# An antibody against a SocA-like Panacea domain

The surface this antibody covers combines an exposed tryptophan on a strand, a largely hydrophobic loop and a helical patch, with charged residues around them. It belongs to the antitoxin SocA-like Panacea domain-containing protein of Anaerobiospirillum.

Target: MREIFFSSSKVLTYIIKRCYLKGYHINQAKAQRLLYCSYGSIMALFDMRLTDERPITWEAGPIFPRALFDHMHHQLNFTDQQNPLEQRMYPPAIIYVINQTVDNFACMPASELNQFLTAPGTPWFIESSQGENLGVIMGDELIRQYFLQNVVNPNAYNGPSMEISISGVNGNSNTWA

Starting antibody Fv: VH: EVKLVESEGGLVQPGSSMKFSCTASGFTFSKYYMAWVRQVPGKGLEWVANINHDGSETDYLDSLKSRFIISRDNAKNILYLQMSSLKSEDTATYYCARNVLPNLFQYWGQGTTLTVSS VL: DIVMTQSQKFMSTSVGDRVSVTCKASQNIYSFLAWYQQKPGQSPKALIYSASRRFSGVPDRFTGSGSGTDFTLTINNVQSEDLAYFCQQYLSSPATFGGGTKLEIK

The predicted pose of the binder on its target:
Amino acid sequence: MREIFFSSSKVLTYIIKRCYLKGYHINQAKAQRLLYCSYGSIMALFDMRLTDERPITWEAGPIFPRALFDHMHHQLNFTDQQNPLEQRMYPPAIIYVINQTVDNFACMPASELNQFLTAPGTPWFIESSQGENLGVIMGDELIRQYFLQNVVNPNAYNGPSMEISISGVNGNSNTWA
Amino acid sequence: EVKLVESEGGLVQPGSSMKFSCTASGFTFSKYYMAWVRQVPGKGLEWVANINHDGSETDYLDSLKSRFIISRDNAKNILYLQMSSLKSEDTATYYCARNVLPNLFQYWGQGTTLTVSS
Amino acid sequence: DIVMTQSQKFMSTSVGDRVSVTCKASQNIYSFLAWYQQKPGQSPKALIYSASRRFSGVPDRFTGSGSGTDFTLTINNVQSEDLAYFCQQYLSSPATFGGGTKLEIK
Repeated sequence: MREIFFSSSKVLTYIIKRCYLKGYHINQAKAQRLLYCSYGSIMALFDMRLTDERPITWEAGPIFPRALFDHMHHQLNFTDQQNPLEQRMYPPAIIYVINQTVDNFACMPASELNQFLTAPGTPWFIESSQGENLGVIMGDELIRQYFLQNVVNPNAYNGPSMEISISGVNGNSNTWA
Repeated sequence: EVKLVESEGGLVQPGSSMKFSCTASGFTFSKYYMAWVRQVPGKGLEWVANINHDGSETDYLDSLKSRFIISRDNAKNILYLQMSSLKSEDTATYYCARNVLPNLFQYWGQGTTLTVSS
Repeated sequence: DIVMTQSQKFMSTSVGDRVSVTCKASQNIYSFLAWYQQKPGQSPKALIYSASRRFSGVPDRFTGSGSGTDFTLTINNVQSEDLAYFCQQYLSSPATFGGGTKLEIK
């Protein structure tokens, strides 16, 4: 399986811009939850990691520390013409799933989204031992299984293909769009 | 019970090298950021370095970056600090710490003292 | 770098008292502030994060307050032993600590 990692801060920037464009209310906590939901949905649908950092357990739910601190320090570049998620639009399936995830969850109040992501049986609940253990790297397999069971249905997925074209007959090089 | 135990300290001369280890138990070592923080006598606490869960990302106090190397062995549950070109200003008690955020330290070891003196 | 200042280096108090330890940041750190306790000859123990949240297992006689640049650790029912308290910001690298406040218990 090939892995493609986007900068967590660039994915977060894209999510926040979509929320502004669509008129969804957004704050720092909600942005983190939408990033986590995108991360988990892509893991479940495509068995790949979306971001270059992994989510950790925090007091009110999962966070991506670098993306959070970049947001807090005003380091997110909302005019970046070189953001791969906006300029190149590839892989198309990644953008499609992020957009669907944001549109599906952004209307939820932040408190309800937090409760959904921290309820018993969730990856946060398990990895943090009911909030007793903060700062734990959340396991990708646990996230994948939870999102497969509770958030996405691969059999109902009707978006663009995520197929990676590798020159498998020759095996000369890995290619990625 | 979370335990962090640093290796024995020492007295060394300026220009020397020293390596500290920190043995971790009571938690899943490979799931946490770890850090070194030092306490300079009479001055206070000073962050030294951070390392992420698999060692792929490190961060250092700028003044130490050329001389100090943080590393980890997740198979042995050991955190390391390699220190070179030691100066008298590196005299401190060094603490191993388990992070809850990259810059926030929840559990601390007992500390180990380095003295750099001619 | 963000400078953390604890202007009171020493404070006298008695067992059972309520005491307040103050900390100032050189710039807005929102609520990204922690408090640590240190006994002589021992390592720091984490008490508070996010300015007001206690770590698991920390007694509720420790309360944190403040935001922005001015922060306070309030200690109710002060117990015996000379203890030091340090604030620390974690908004940005490098993490930086206050110089500490030592309680002298009568």

Every structure and binding outcome here is a computer prediction, and none comes from an experiment. Numbering runs sequentially along each chain. Antibody residues are marked heavy or light, and each variant is built from, and compared with, the baseline, the best design so far.

## The heavy-chain loops and their neighbours

What happens on changing heavy lysine 31 to phenylalanine and light leucine 91 to threonine? Predicted binding is far weaker. In the baseline, heavy Lys31 in CDR-H1 forms a salt bridge with target Glu127, lies against Val136 and shares a backbone hydrogen bond with Ile137, while light Leu91 meets target His73. The variant cannot be placed reliably. Losing the charge pair is a plausible cause, though either mutation could be responsible.

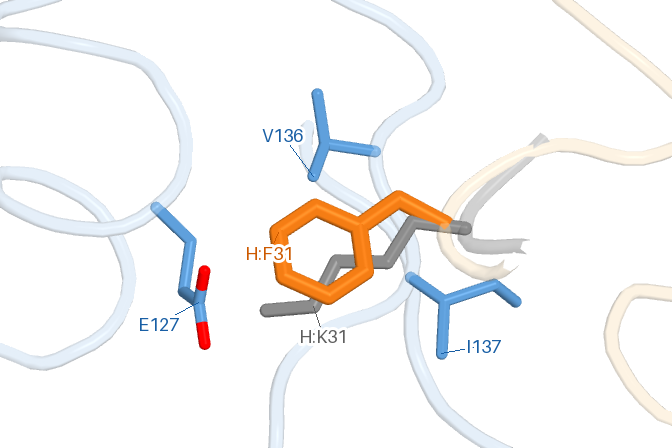
Heavy lysine 31 to phenylalanine, with the old side chain gray, the new one orange, and target Glu127, Val136 and Ile137 blue. These views use one predicted model apiece and draw its polar contacts as dashes; the text counts only contacts that most of the models share.

How about heavy tyrosine 32 to phenylalanine with heavy histidine 53 to aspartate? Predicted affinity rises sharply, and this becomes the baseline. Heavy Phe32 rests on target Gly135 and Val136, as tyrosine did. In CDR-H2, heavy Asp53 keeps the contact with target Ile137 and adds a salt bridge to Arg54, which now also pairs with heavy Asp54. Matching the arginine's positive charge probably contributes.

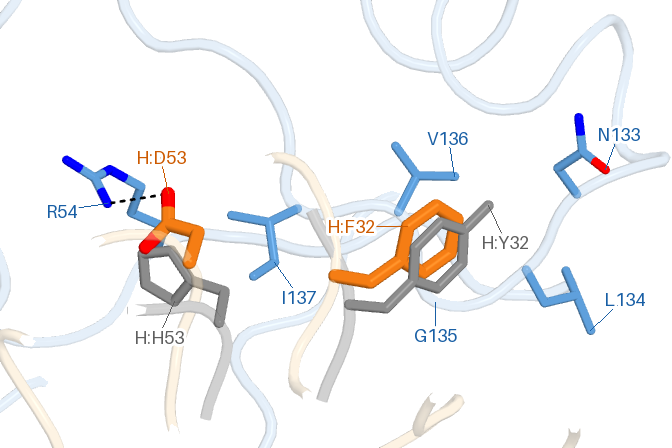
Heavy tyrosine 32 to phenylalanine and histidine 53 to aspartate, with target Arg54, Gly135, Val136 and Ile137.

What follows from changing heavy serine 30 to asparagine, phenylalanine 32 to tyrosine and asparagine 99 to glycine? The modelled interface deteriorates badly. The antibody shifts, and heavy position 32 leaves target Gly135 and Val136. Heavy position 99 loses its faint touch on Gly135, and position 30 still has no lasting contact. Glycine may loosen CDR-H3.

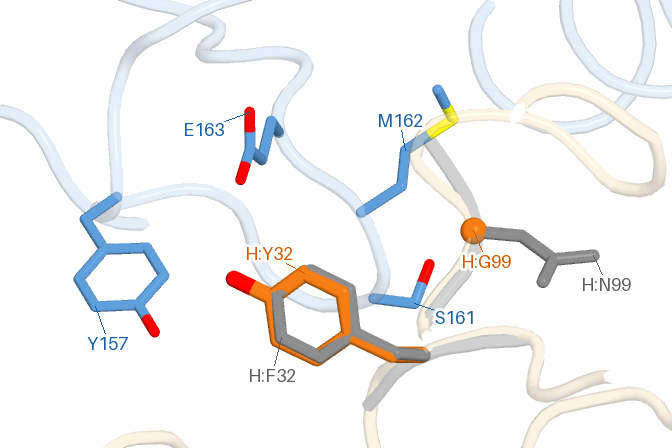
Heavy phenylalanine 32 to tyrosine and asparagine 99 to glycine, with the old binder overlaid on the new pose near target Tyr157, Ser161, Met162 and Glu163.

Where do heavy aspartate 54 to glycine and light tyrosine 90 to arginine lead? To much lower predicted affinity, with no dependable pose. One mutation removes a salt bridge to target Arg54, and the other puts a charge where an aromatic ring met target Phe69.

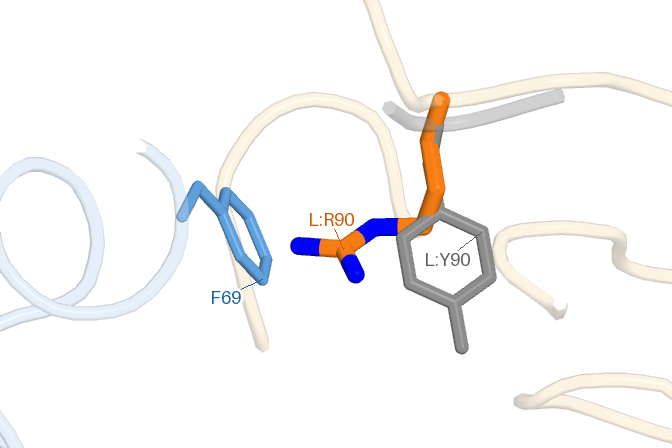
Light tyrosine 90 to arginine, overlaid on the earlier pose beside target Phe69.

What of heavy phenylalanine 32 to tyrosine alongside heavy leucine 101 to aspartate? This variant greatly underperforms in silico, and its placement is uncertain. Tyrosine could contact target Gly135 and Val136 in the starting design, so suspicion falls more on aspartate, a poor substitute for the leucine covering target Trp58.

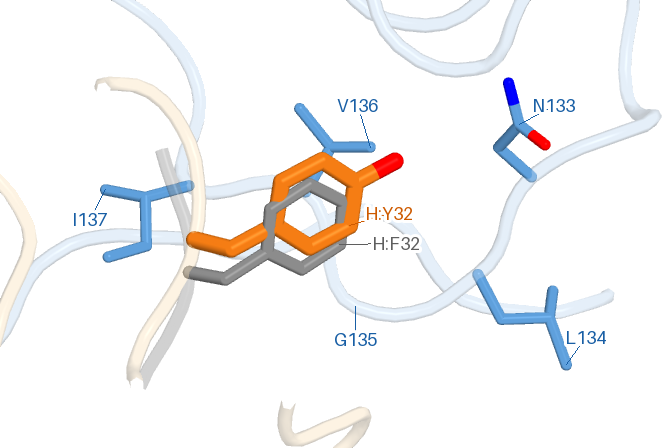
Heavy phenylalanine 32 to tyrosine, beside the target loop from Asn133 to Ile137.

And heavy tyrosine 33 to glutamate, aspartate 54 to asparagine and asparagine 99 to tyrosine? Predicted affinity falls steeply, and no trustworthy arrangement emerges. The mutations remove a ring from target Ile137, neutralize a partner of Arg54 and add bulk near Gly135. Any of these could matter.

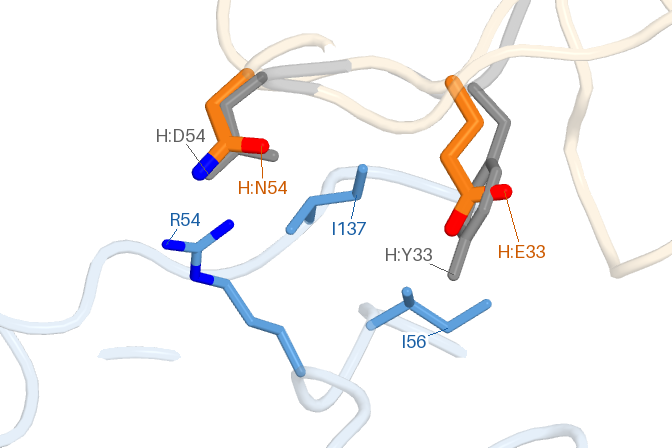
Heavy tyrosine 33 to glutamate and aspartate 54 to asparagine, overlaid on the earlier pose with target Arg54, Ile56 and Ile137.

## The helical patch and the exposed tryptophan

What do light phenylalanine 32 to methionine and light leucine 91 to tyrosine do? Predicted binding is stronger, and both mutations join the baseline. In CDR-L1, light Met32 keeps target Met72 but gives up Phe69. In CDR-L3, light Tyr91 lies against both target Met72 and His73, with a backbone hydrogen bond to the latter, whereas leucine reached only His73. The broader ring may cover this helix better.

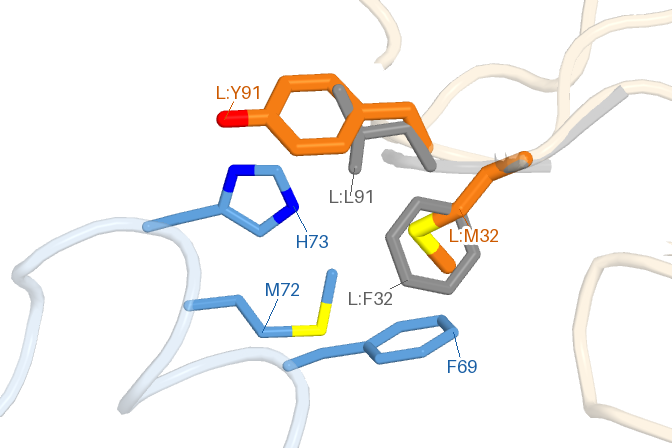
Light leucine 91 to tyrosine and phenylalanine 32 to methionine, with the old binder overlaid on the new pose near target Phe69, Met72 and His73.

How does heavy leucine 101 to arginine fare with light tyrosine 90 to phenylalanine? Predicted affinity is essentially unchanged, so the baseline stays. Heavy Arg101 still lies against target Trp58, as its long stem and flat, cationic tip allow. Light position 90 trades a glancing contact with target Phe69 for one with Trp58, and heavy Leu104 now meets that tryptophan too.

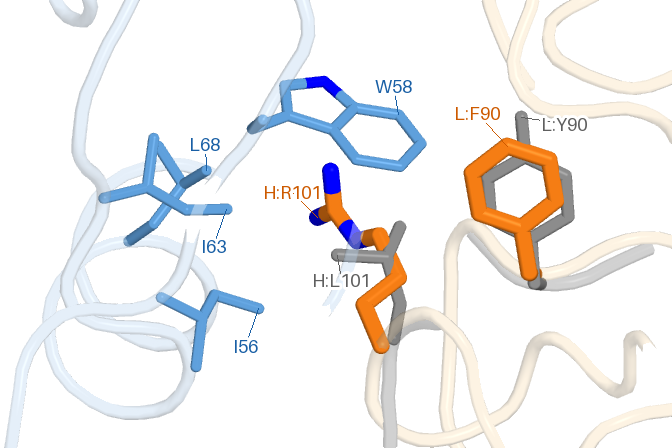
Heavy leucine 101 to arginine and light tyrosine 90 to phenylalanine, with target Ile56, Trp58, Ile63 and Leu68.

What comes of heavy phenylalanine 32 to glutamine and heavy valine 100 to tryptophan? Far weaker predicted binding, without a credible pose. Heavy Val100 sits against target Trp58 and Leu134, where tryptophan may be too large. Glutamine meanwhile replaces the ring on target Gly135 and Val136 with a flexible polar group.

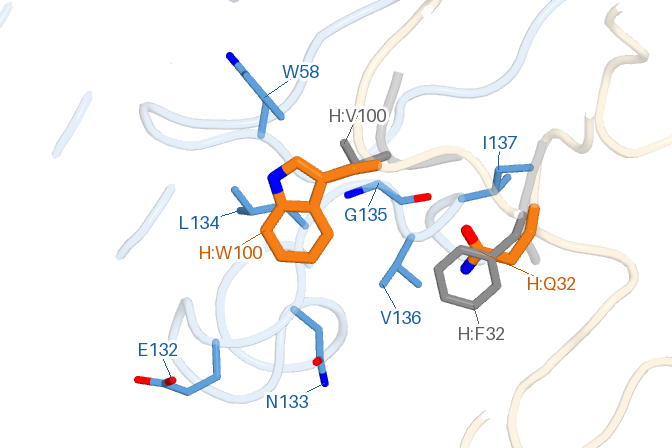
Heavy valine 100 to tryptophan and phenylalanine 32 to glutamine, overlaid on the earlier pose with target Trp58 and Glu132 through Ile137.

What if we change heavy phenylalanine 32 to valine, asparagine 99 to aspartate and leucine 101 to phenylalanine? Predicted affinity is much lower. Heavy Phe101 extends from target Trp58 to Ile63 and Leu68, and heavy Arg98 gains a hydrogen bond to the target's Leu134 backbone. However, heavy Val32 only grazes target Gly135, heavy Asp99 holds no contact, and light Tyr91 loses target Met72. The losses apparently outweigh the gains.

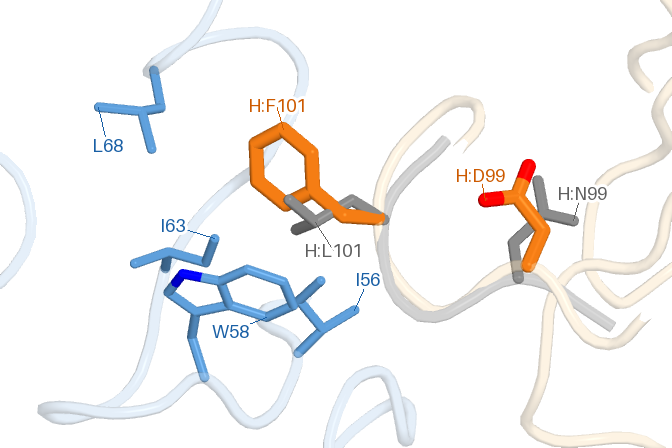
Heavy leucine 101 to phenylalanine and asparagine 99 to aspartate, with target Ile56, Trp58, Ile63 and Leu68.

And heavy leucine 101 to arginine, now with light tyrosine 91 to glutamate? The modelled interface deteriorates severely, leaving the pose unresolved. Since arginine beside target Trp58 was tolerated earlier, the likelier cause is glutamate, which replaces the ring covering target Met72 and His73 with a negative charge.

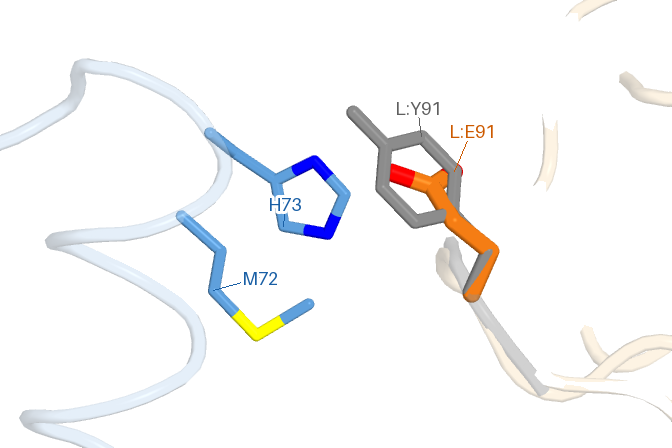
Light tyrosine 91 to glutamate, overlaid on the earlier pose with target Met72 and His73.

What about heavy valine 100 to leucine, heavy leucine 101 to methionine and light serine 92 to alanine? The variant underperforms in silico. Both heavy residues still meet target Trp58, heavy Leu100 keeps target Leu134, and light Ala92 brushes target His73 as serine did. The contacts do not explain the decline.

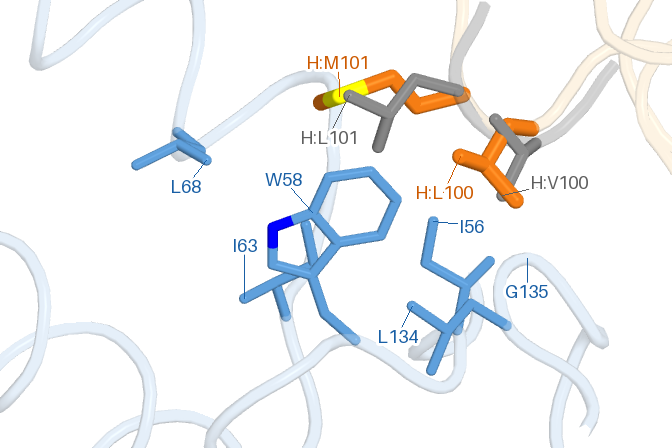
Heavy valine 100 to leucine and leucine 101 to methionine, with target Trp58, Ile63 and Leu134.

## The charged rim and adjoining contacts

How do heavy aspartate 54 to glutamine, heavy glutamate 57 to serine and light serine 93 to tyrosine compare? They outperform the baseline in silico and are carried forward. Light Tyr93 reaches target Phe69, where serine had no stable contact. Heavy Asp54 by now only skims target Arg54, as does glutamine, while heavy Ser57 gives up a salt bridge to target Arg66. The new aromatic contact plausibly more than repays that loss.

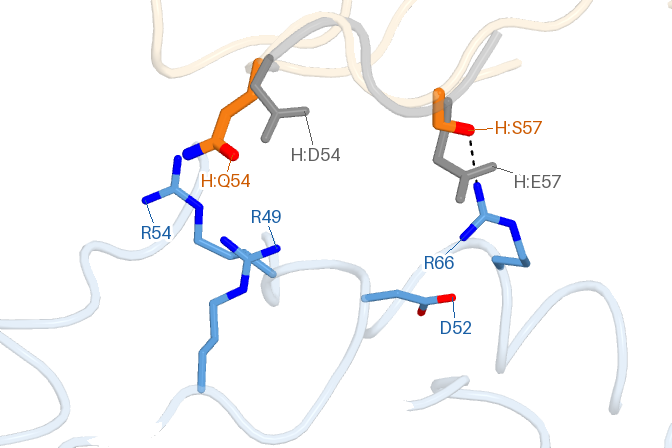
Heavy glutamate 57 to serine and aspartate 54 to glutamine, with target Arg49, Asp52, Arg54 and Arg66.

What results from heavy phenylalanine 32 to methionine, serine 57 to glycine and leucine 101 to isoleucine? Predicted affinity falls. Heavy Met32 retains target Gly135 and Val136, heavy Ile101 retains target Trp58, and heavy position 57 remains unengaged. Elsewhere, heavy Lys31 gains packing against target Ile137, while light Tyr49 loses target Leu134, perhaps reflecting a poorer fit.

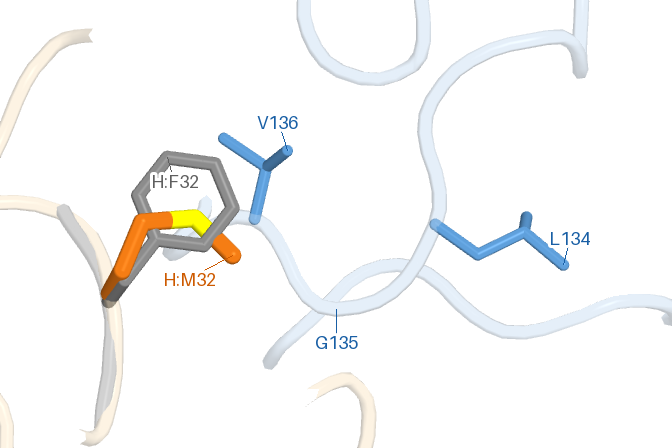
Heavy phenylalanine 32 to methionine, with target Leu134, Gly135 and Val136.

What happens with heavy tyrosine 33 to methionine, light serine 56 to lysine and light tyrosine 91 to methionine? Predicted binding is much weaker. Light Lys56 turns a marginal contact with target Glu132 into a salt bridge, and heavy Pro102 and light Arg53 gain packing against target Phe69 and Glu59, respectively. Yet heavy Met33 scarcely reaches target Ile137, and light Met91 keeps target His73 but loses Met72. The two rings seem worth more than the additions.

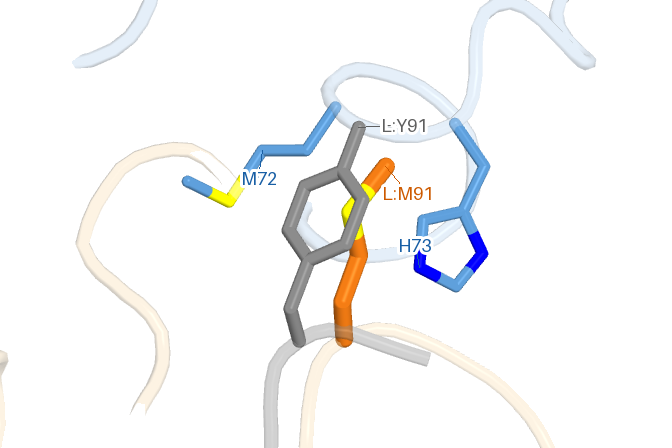
Light tyrosine 91 to methionine, with target Met72 and His73.

## The whole interface

The best design carries heavy Phe32, Asp53, Gln54 and Ser57 with light Met32, Tyr91 and Tyr93. Its predicted binding is far stronger than the starting antibody's, and its interface is modelled with confidence.

Final design: VH: EVKLVESEGGLVQPGSSMKFSCTASGFTFSKFYMAWVRQVPGKGLEWVANINDQGSSTDYLDSLKSRFIISRDNAKNILYLQMSSLKSEDTATYYCARNVLPNLFQYWGQGTTLTVSS VL: DIVMTQSQKFMSTSVGDRVSVTCKASQNIYSMLAWYQQKPGQSPKALIYSASRRFSGVPDRFTGSGSGTDFTLTINNVQSEDLAYFCQQYYSYPATFGGGTKLEIK

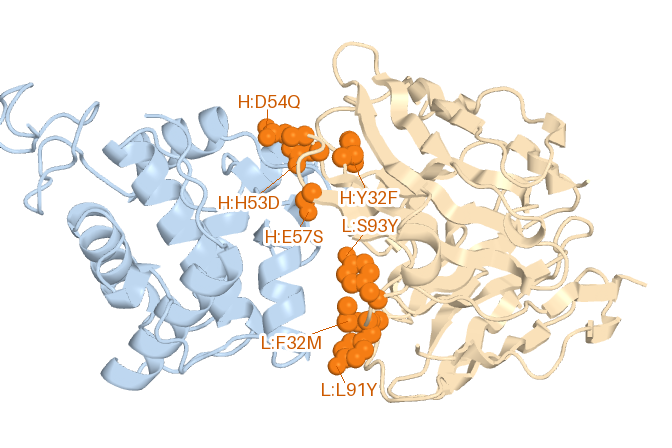
The final complex, with the target pale blue, the antibody pale orange and side chains that differ from the start as orange spheres.

What, then, does this target want? Because the mutations come in groups, individual preferences are inferences. Along the target's Gly135 to Ile137 loop, the predictions favor rings at heavy Phe32 and Tyr33, flanked by heavy Lys31 pairing with target Glu127 and heavy Asp53 pairing with target Arg54. Around target Trp58, they favor compact heavy Val100 and hydrophobic Leu101, with arginine apparently tolerated at 101. Light Tyr49 and Arg53 complete that patch at target Glu59. On the helix bearing target Phe69, Met72 and His73, they favor light Tyr91 and Tyr93 alongside Met32.

The predictions argue against acids at heavy 33, heavy 101 or light 91, extra bulk at heavy 100, replacing heavy Phe32, and trading aromatic coverage for a salt bridge at the rim.